Researcher: A phenylalanine on a helix marks this site on a bacterial acyl carrier protein. The binder is an antibody Fv, numbered sequentially along each chain.

Target: MKETKQLLKDLKNLISKETGVSREEIALNSHFEEDLNIDTFEFANLMISVEEVFNVEINPEDIEKIKTVQNLLHFLEDNL

Starting design: VH: EVKLQESGPSLVKPSQTLSLTCSVTGDSRGLYAWSWIRQFPGNRLEYMGFVLFEEGESYNPSLKSRISITRDTSKNQYYLDLNSVTTEDTAVYYCANVFLVYWGQGTTVTVSS VL: DIELTQSPATLSVTPGNSVSISCRASQSVLHNNGRNRLFWYQQKSHESPRLLIKYADEKVSGIPSRFSGSGSGTDFTLSINSVETEDLAVYFCQQEMEGDITFGGGTKLEIK

Predicted structure:
């Protein structure tokens, strides 16, 4: 399994690449919509990219729980 | 692989509500974000909106007062309700994933008296 | 809304010749991540649309090499080299900028 520190780096890079948000603006407690201004359409695109890059499957029930960067990181830690 | 199937009535009377279901099957990524698109006679395509969470989003402004897109996460089903239809709503209705890569076969809906 | 204007509306071609289909956007579709949010679809009779090109120039896996896309900002082109009879279809461009999704009016490719 990847170390959490490297996983967070990879996740920030992906978020920045897919959304255009600078990596410096991305913190663990950042809420995707409220803090990063990632709307629901962009969020859906990002989640599909996360599935592709990390080779994971995000279920409908999981998607509803992913509101912050930390939520997504924890999901990845549990499913890698 | 992902398989999408539209279902619902093929004939709807003016002023009624058009209700369609998209059933999604397959062991695939992105099973949580789905769109509705329609195609009018003459081939013009119109994006209607999508749903990710409980409420539909990115509704086409021309439909915003009449459209509702919802989902049932337990059934992998997504729904379109279009209120107060007229003959101008006659079209082929497609469901598709949010990236518009996987499309259903489409279902033809005619609005007529 | 970003309006997409395709030209020509109809195109007739002899198999083996090449064609280009134009799509012009009323506003730039270049996203701040550096990618053009412009997509090309093929729709054969009685079929749903099929994605050919994503992000203006990225060919989808399994699409024949004779298809290619180019352009940036507001002006985009779908090119088909050495057209085959199976390419009879309507071709659409589509853009997505911040949840605003619109399609071009389509270009019908006819085979002589």
């Amino acid at each position: 399994m990847k170390e959490t520190k490297q996983l967070l780096k990879d996740l920030k890079n992906l978020i920045s690449k897919e959304t255009g948000v600078s990596r410096e603006e991305i913190a663990l407690n950042s809420h995707f919509e409220e803090d990063l201004n990632i709307d629901t359409f962009e969020f859906a695109n990002l989640m599909i990219s996360v599935e592709e890059v990390f080779n994971v499957e995000i279920n409908p029930e999981d998607i509803e729980k992913i509101k912050t960067v930390q939520n997504l990181l924890h999901f990845l830690e549990d499913n890698l | 692989e992902v398989k999408l199937q539209e279902s619902g009535p093929s004939l709807v009377k003016p002023s009624q509500t058009l209700s369609l279901t998209c059933s999604v099957t397959g062991d695939s990524r992105g099973l949580y974000a789905w769109s509705w698109i329609r195609q009018f006679p003459g081939n013009r395509l119109e994006y209607m909106g999508f749903v990710l969470f409980e409420e539909g989003e990115s509704y086409n402004p021309s439909l915003k007062s009449r459209i509702s897109i919802t989902r049932d996460t337990s059934k992998n089903q997504y729904y379109l309700d279009l209120n107060s239809v007229t003959t101008e709503d006659t079209a082929v209705y497609y469901c598709a994933n949010v990236f518009l890569v996987y499309w259903g076969q489409g279902t033809t809906v005619t609005v007529s008296s | 809304d970003i309006e997409l204007t395709q030209s020509p509306a109809t195109l007739s071609v002899t198999p083996g010749n090449s064609v280009s289909i134009s799509c012009r956007a009323s506003q730039s579709v270049l996203h701040n991540n550096g990618r053009n949010r412009l997509f090309w679809y093929q729709q054969k009779s009685h079929e749903s649309p099929r994605l050919l090109i994503k992000y203006a120039d990225e060919k989808v896996s399994g699409i024949p090499s004779r298809f290619s896309g180019s352009g940036s900002g507001t002006d985009f082109t779908l090119s088909i080299n050495s057209v085959e009879t199976e390419d009879l279809a309507v071709y659409f461009c589509q853009q997505e900028m911040e949840g605003d999704i619109t399609f071009g009016g389509g270009t019908k490719l006819e085979i002589k």

What does heavy-chain G30R+F99Y + light-chain E96D do?

Modeller: It ranks lower than the start. All structures and outcomes here come from computation, not measurement. Originally, heavy-chain G30 hydrogen-bonds through its backbone to target E51, heavy-chain F99 rests on target N45 and I48, and light-chain E96 meets that phenylalanine, target F41. The mutant cannot be placed reliably, so the cause is unclear. The start remains the parent, the best design so far.

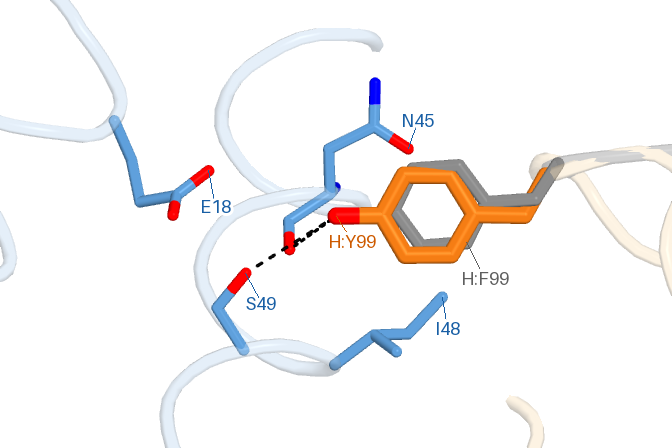
Heavy-chain F99Y, old side chain gray and new orange, with target E18, N45, I48 and S49 in blue. Only one of the repeated predictions is pictured each time, with dashes for its possible hydrogen bonds; the text counts only contacts that most of the models share.

Researcher: And heavy-chain R29F + light-chain E96I?

Modeller: The predicted effect is negative. In the parent, R29 in CDR-H1 lies against target E51 and hydrogen-bonds to target N55. A phenylalanine side chain cannot make that bond, which may matter, but the new arrangement is uncertain and either edit could be responsible.

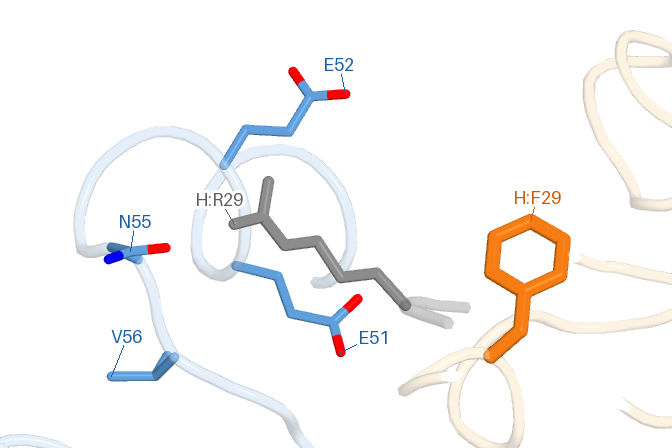
Heavy-chain R29F, overlaid on the parent's pose, near target E51 and N55.

Researcher: What about heavy-chain R29Q+G30R + light-chain N32Y?

Modeller: That ranks far lower. Both heavy-chain positions originally touch target E51, while light-chain N32 has no steady partner. This suggests trouble in CDR-H1, though there is no dependable structure to confirm it.

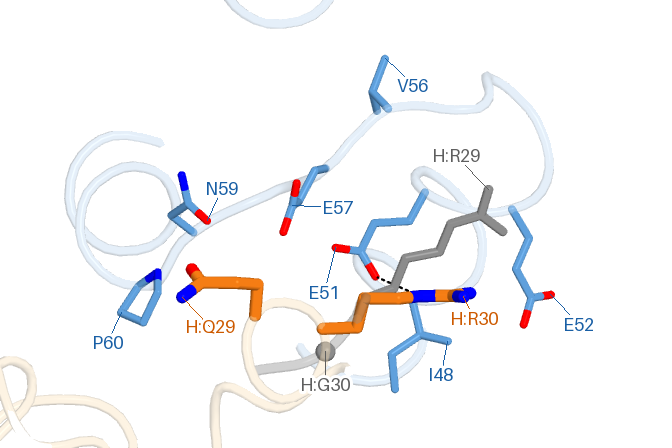
Heavy-chain R29Q+G30R near target E51, E52 and E57.

Researcher: Heavy-chain S28K+R29K+A33I?

Modeller: It ranks about level, so the parent stays. Heavy-chain K29 preserves arginine's contacts, while K28 and I33 settle against target E57 and A44, previously only grazed. Heavy-chain L52 and F53 lose some packing, perhaps cancelling those gains.

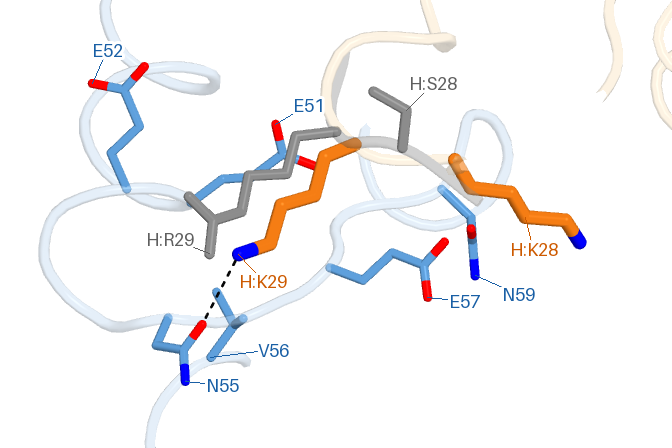
Heavy-chain S28K+R29K near target E51, N55 and E57.

Researcher: How does heavy-chain Y32W+F53R fare?

Modeller: The predicted effect is strongly negative. The parent's Y32 nestles among target M47, I48, E51, I58 and I63, and its F53 in CDR-H2 covers target T40, F43, I63 and E64. Tryptophan may be too bulky, or arginine too polar; the mutant's placement is too uncertain to tell.

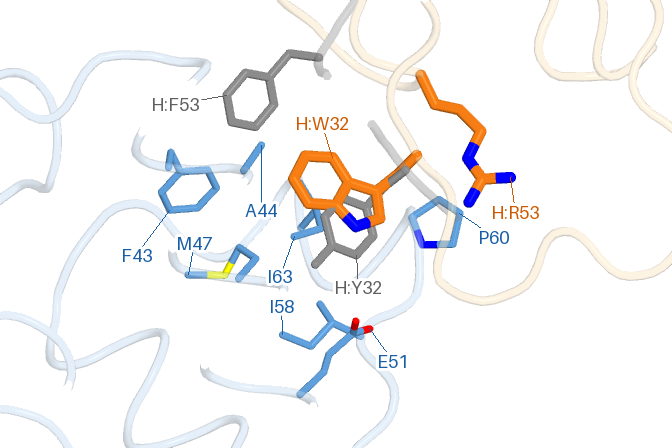
Heavy-chain Y32W+F53R near target F43, M47, I58 and I63.

Researcher: Heavy-chain E57I+F99H + light-chain I101L?

Modeller: The predicted effect is neutral, and nothing is kept. Heavy-chain H99 retains the old packing and adds a hydrogen bond to target N45, but heavy-chain I57 gives up glutamate's bond to target T40, possibly an even trade. Light-chain L101 meets target F41 as isoleucine does.

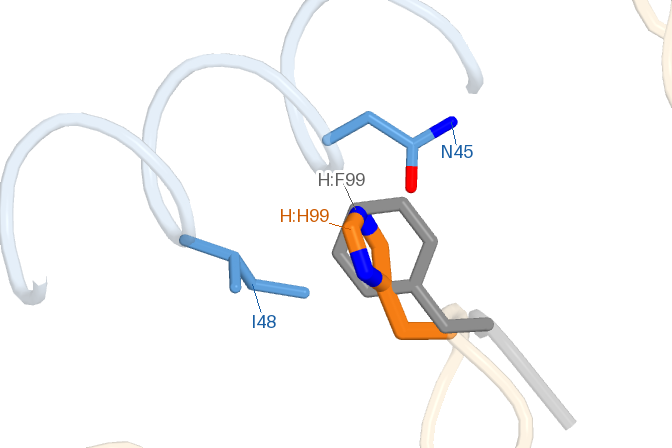
Heavy-chain F99H beside target N45 and I48.

Researcher: What about heavy-chain G30K alone?

Modeller: It ranks lower, with no trustworthy placement. Glycine brings the loop's backbone close enough to bond with target E51. Since both mutants with arginine here also rank lower, a long side chain probably crowds the contact or distorts the loop, despite the nearby negative charge.

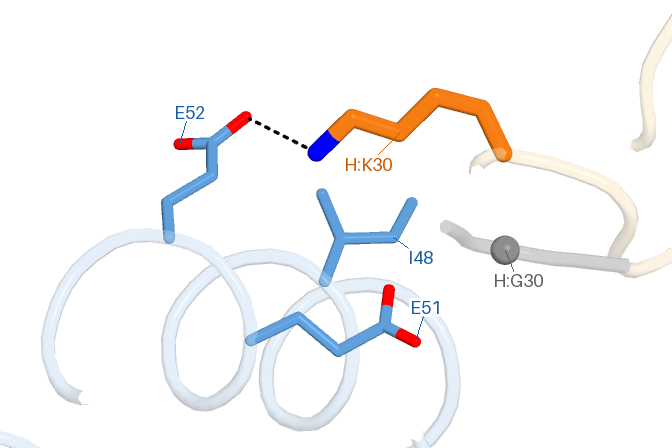
Heavy-chain G30K near target I48, E51 and E52.

Researcher: Heavy-chain L52Q + light-chain N32S?

Modeller: This mutant ranks far lower, and its binding geometry is unresolved. Heavy-chain L52 in CDR-H2 normally sits against target T40, F43 and A44. A polar amide may suit that largely nonpolar patch poorly, although the light-chain edit could contribute.

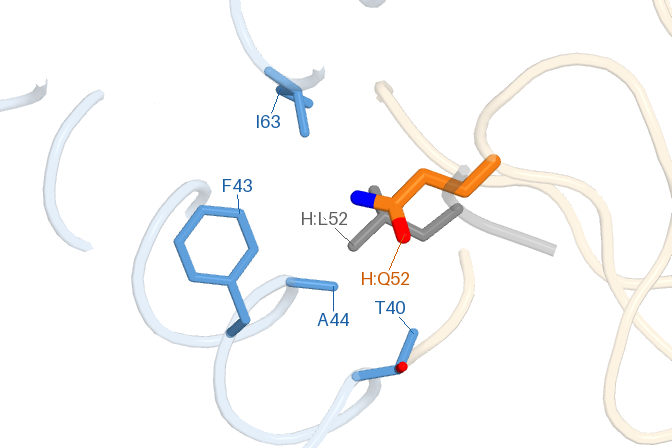
Heavy-chain L52Q near target T40, F43 and A44.

Researcher: And heavy-chain Y32G?

Modeller: The predicted effect is large and negative. Glycine removes the ring and the hydroxyl of a residue that hydrogen-bonds to target E51 and the backbone of target I48. No clear pose emerges, but the hydrophobic pocket is presumably left empty.

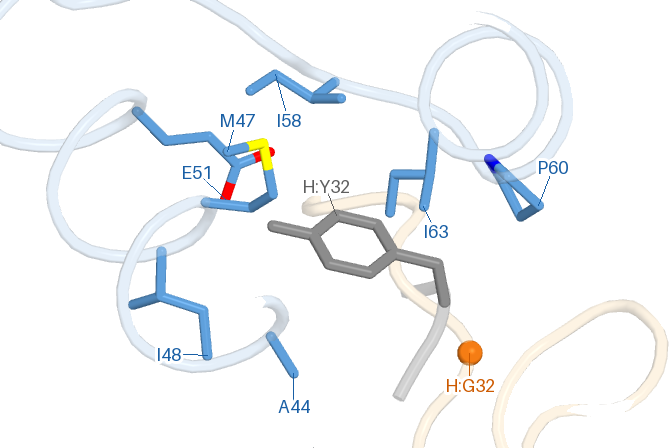
Heavy-chain Y32G with target M47, I48, E51, I58 and I63.

Researcher: And heavy-chain Y32F?

Modeller: It ranks higher and becomes the parent. Phenylalanine loses tyrosine's hydrogen bonds but keeps its packing and also reaches target A44. Elsewhere, light-chain H31 gains a hydrogen bond to target E42. The ring appears to be what matters; the hydroxyl's bonds may not repay the cost of taking it out of water.

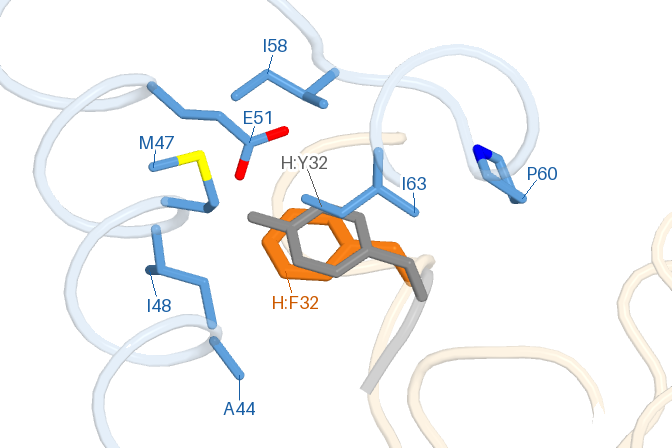
Heavy-chain Y32F with target A44, M47, I48, I58 and I63.

Researcher: What does heavy-chain R29A do?

Modeller: It ranks lower than the new parent. Arginine lies along target E51 and N55, hydrogen-bonding to the latter, whereas alanine only brushes target E51 and E57. Reach and positive charge seem useful on this acidic edge, consistent with lysine being tolerated earlier.

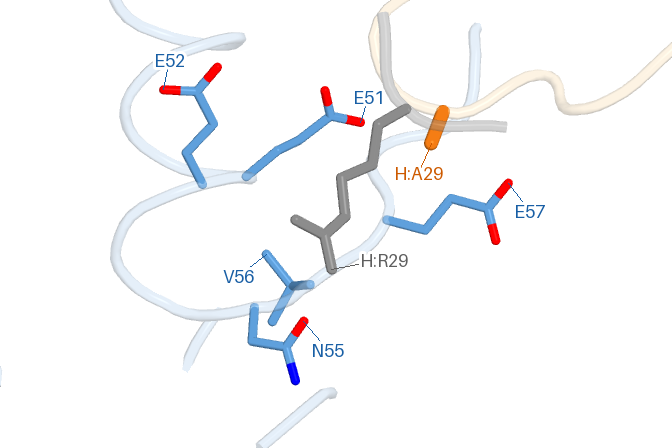
Heavy-chain R29A near target E51, N55 and E57.

Researcher: Heavy-chain L31N+L52E + light-chain R37P?

Modeller: The predicted effect is strongly negative, and the complex cannot be modelled with confidence. Heavy-chain L31 and light-chain R37 only skim target P60 and E18, respectively. Glutamate puts charge on heavy-chain L52's nonpolar patch, echoing the glutamine mutant, but proline could also deform CDR-L1.

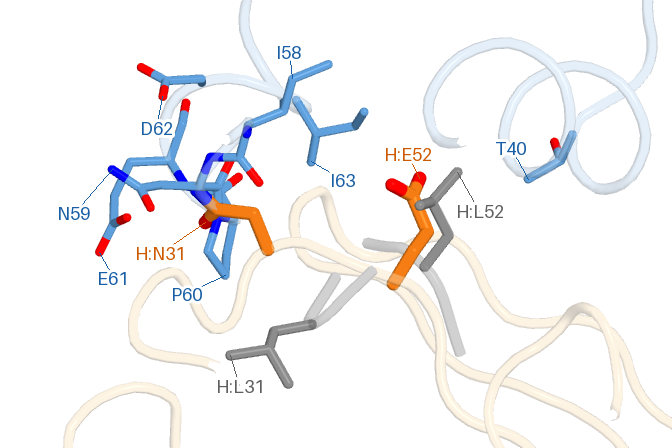
Heavy-chain L31N+L52E, overlaid on the parent's pose, near target T40, P60 and I63.

Researcher: How about heavy-chain V98F + light-chain E96S?

Modeller: It ranks far higher, and both edits carry forward. In CDR-H3, F98 keeps valine's contacts with target F41 and A44 and extends to target N45, which heavy-chain F99 releases. In CDR-L3, serine largely withdraws from target F41, where glutamate rests in the parent. The larger ring may fill space along the helix, and shedding a negative charge may suit this acidic target. Their shares cannot be separated.

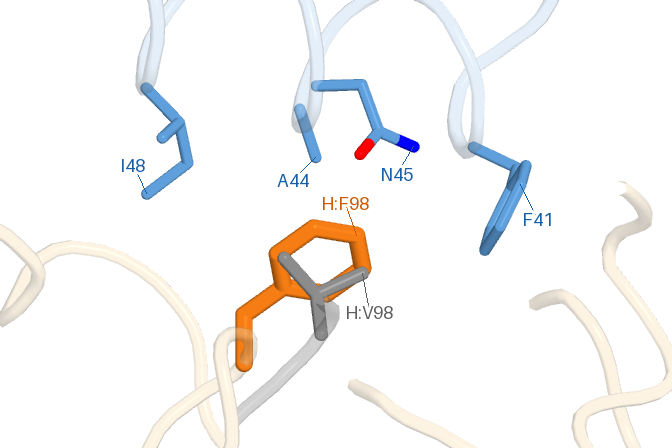
Heavy-chain V98F with target F41, A44, N45 and I48.

Researcher: Heavy-chain F53A + light-chain N33L+G99A?

Modeller: The predicted effect is positive, making this the parent. Light-chain L33 in CDR-L1 trades asparagine's hydrogen bond to target E18 for packing across target L14, K17 and E18. Light-chain A99 presses on target F41, which glycine hardly reaches. Heavy-chain A53 touches target P60, leaving the old ring's partners, target T40, F43 and E64. Meanwhile, heavy-chain G30 gains a backbone bond to target N59, and heavy-chain R29 leaves target E51. Broader light-chain packing may help, but no edit is isolated.

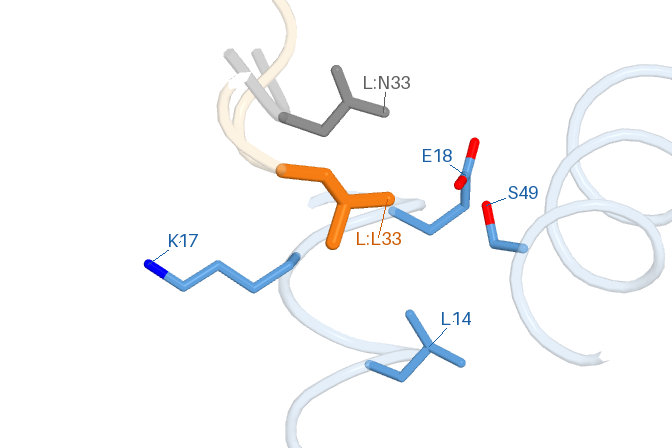
Light-chain N33L with target L14, K17 and E18.

Researcher: What about reverting one edit, with light-chain L33N?

Modeller: The ranking is essentially unchanged, so leucine stays. Asparagine loses target L14, keeps target K17 and E18, and restores the hydrogen bond to the latter. Either side chain seems acceptable, suggesting that the previous gain owes more to heavy-chain F53A, light-chain G99A or both.

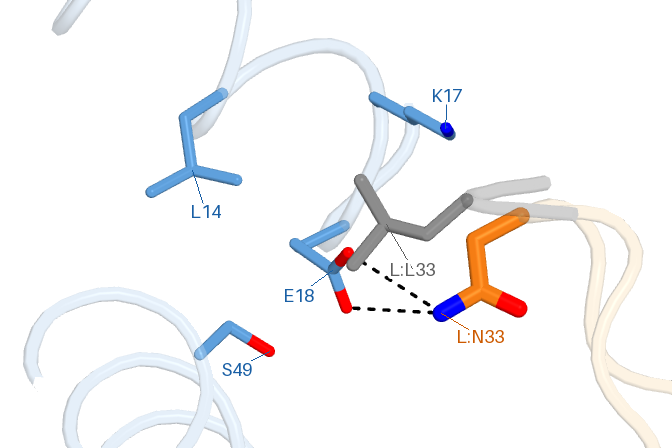
Light-chain L33N with target L14, K17 and E18.

Researcher: Which design is best overall?

Modeller: The one carrying heavy-chain Y32F+F53A+V98F and light-chain N33L+E96S+G99A. It ranks far higher than the start, with a confidently predicted interface.

Final design: VH: EVKLQESGPSLVKPSQTLSLTCSVTGDSRGLFAWSWIRQFPGNRLEYMGFVLAEEGESYNPSLKSRISITRDTSKNQYYLDLNSVTTEDTAVYYCANFFLVYWGQGTTVTVSS VL: DIELTQSPATLSVTPGNSVSISCRASQSVLHNLGRNRLFWYQQKSHESPRLLIKYADEKVSGIPSRFSGSGSGTDFTLSINSVETEDLAVYFCQQSMEADITFGGGTKLEIK

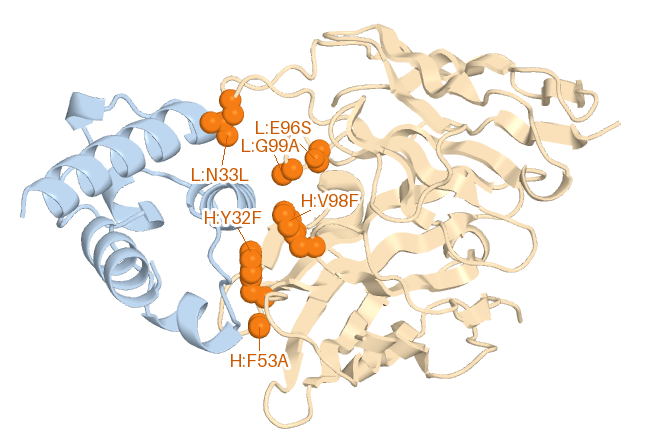
The final complex, target pale blue and binder pale orange, with side chains that differ from the start as orange spheres.

Researcher: So what does this target want from a binder?

Modeller: The predictions favor a nonpolar core. The clearest preference is phenylalanine at heavy-chain 32, among target A44, M47, I48, I58 and I63. Target F41 is surrounded by heavy-chain F50 and F98 and light-chain A99 and I101, with the ring at heavy-chain 98 favored together with a small, neutral light-chain S96. Heavy-chain 52 appears to want a hydrophobic side chain against target F43, and heavy-chain 30 does best as glycine.

At the rim, light-chain R35 and R37 form modelled salt bridges with target E52 and E18, respectively, and light-chain 33 accepts leucine or asparagine. Arginine is favored over alanine at heavy-chain 29, though its contacts fade in the final design.

The predictions argue against long, basic side chains at heavy-chain 30 and against removing the ring at heavy-chain 32. Less certainly, because other edits accompany them, they also disfavor tryptophan at heavy-chain 32 and polar or acidic residues at heavy-chain 52.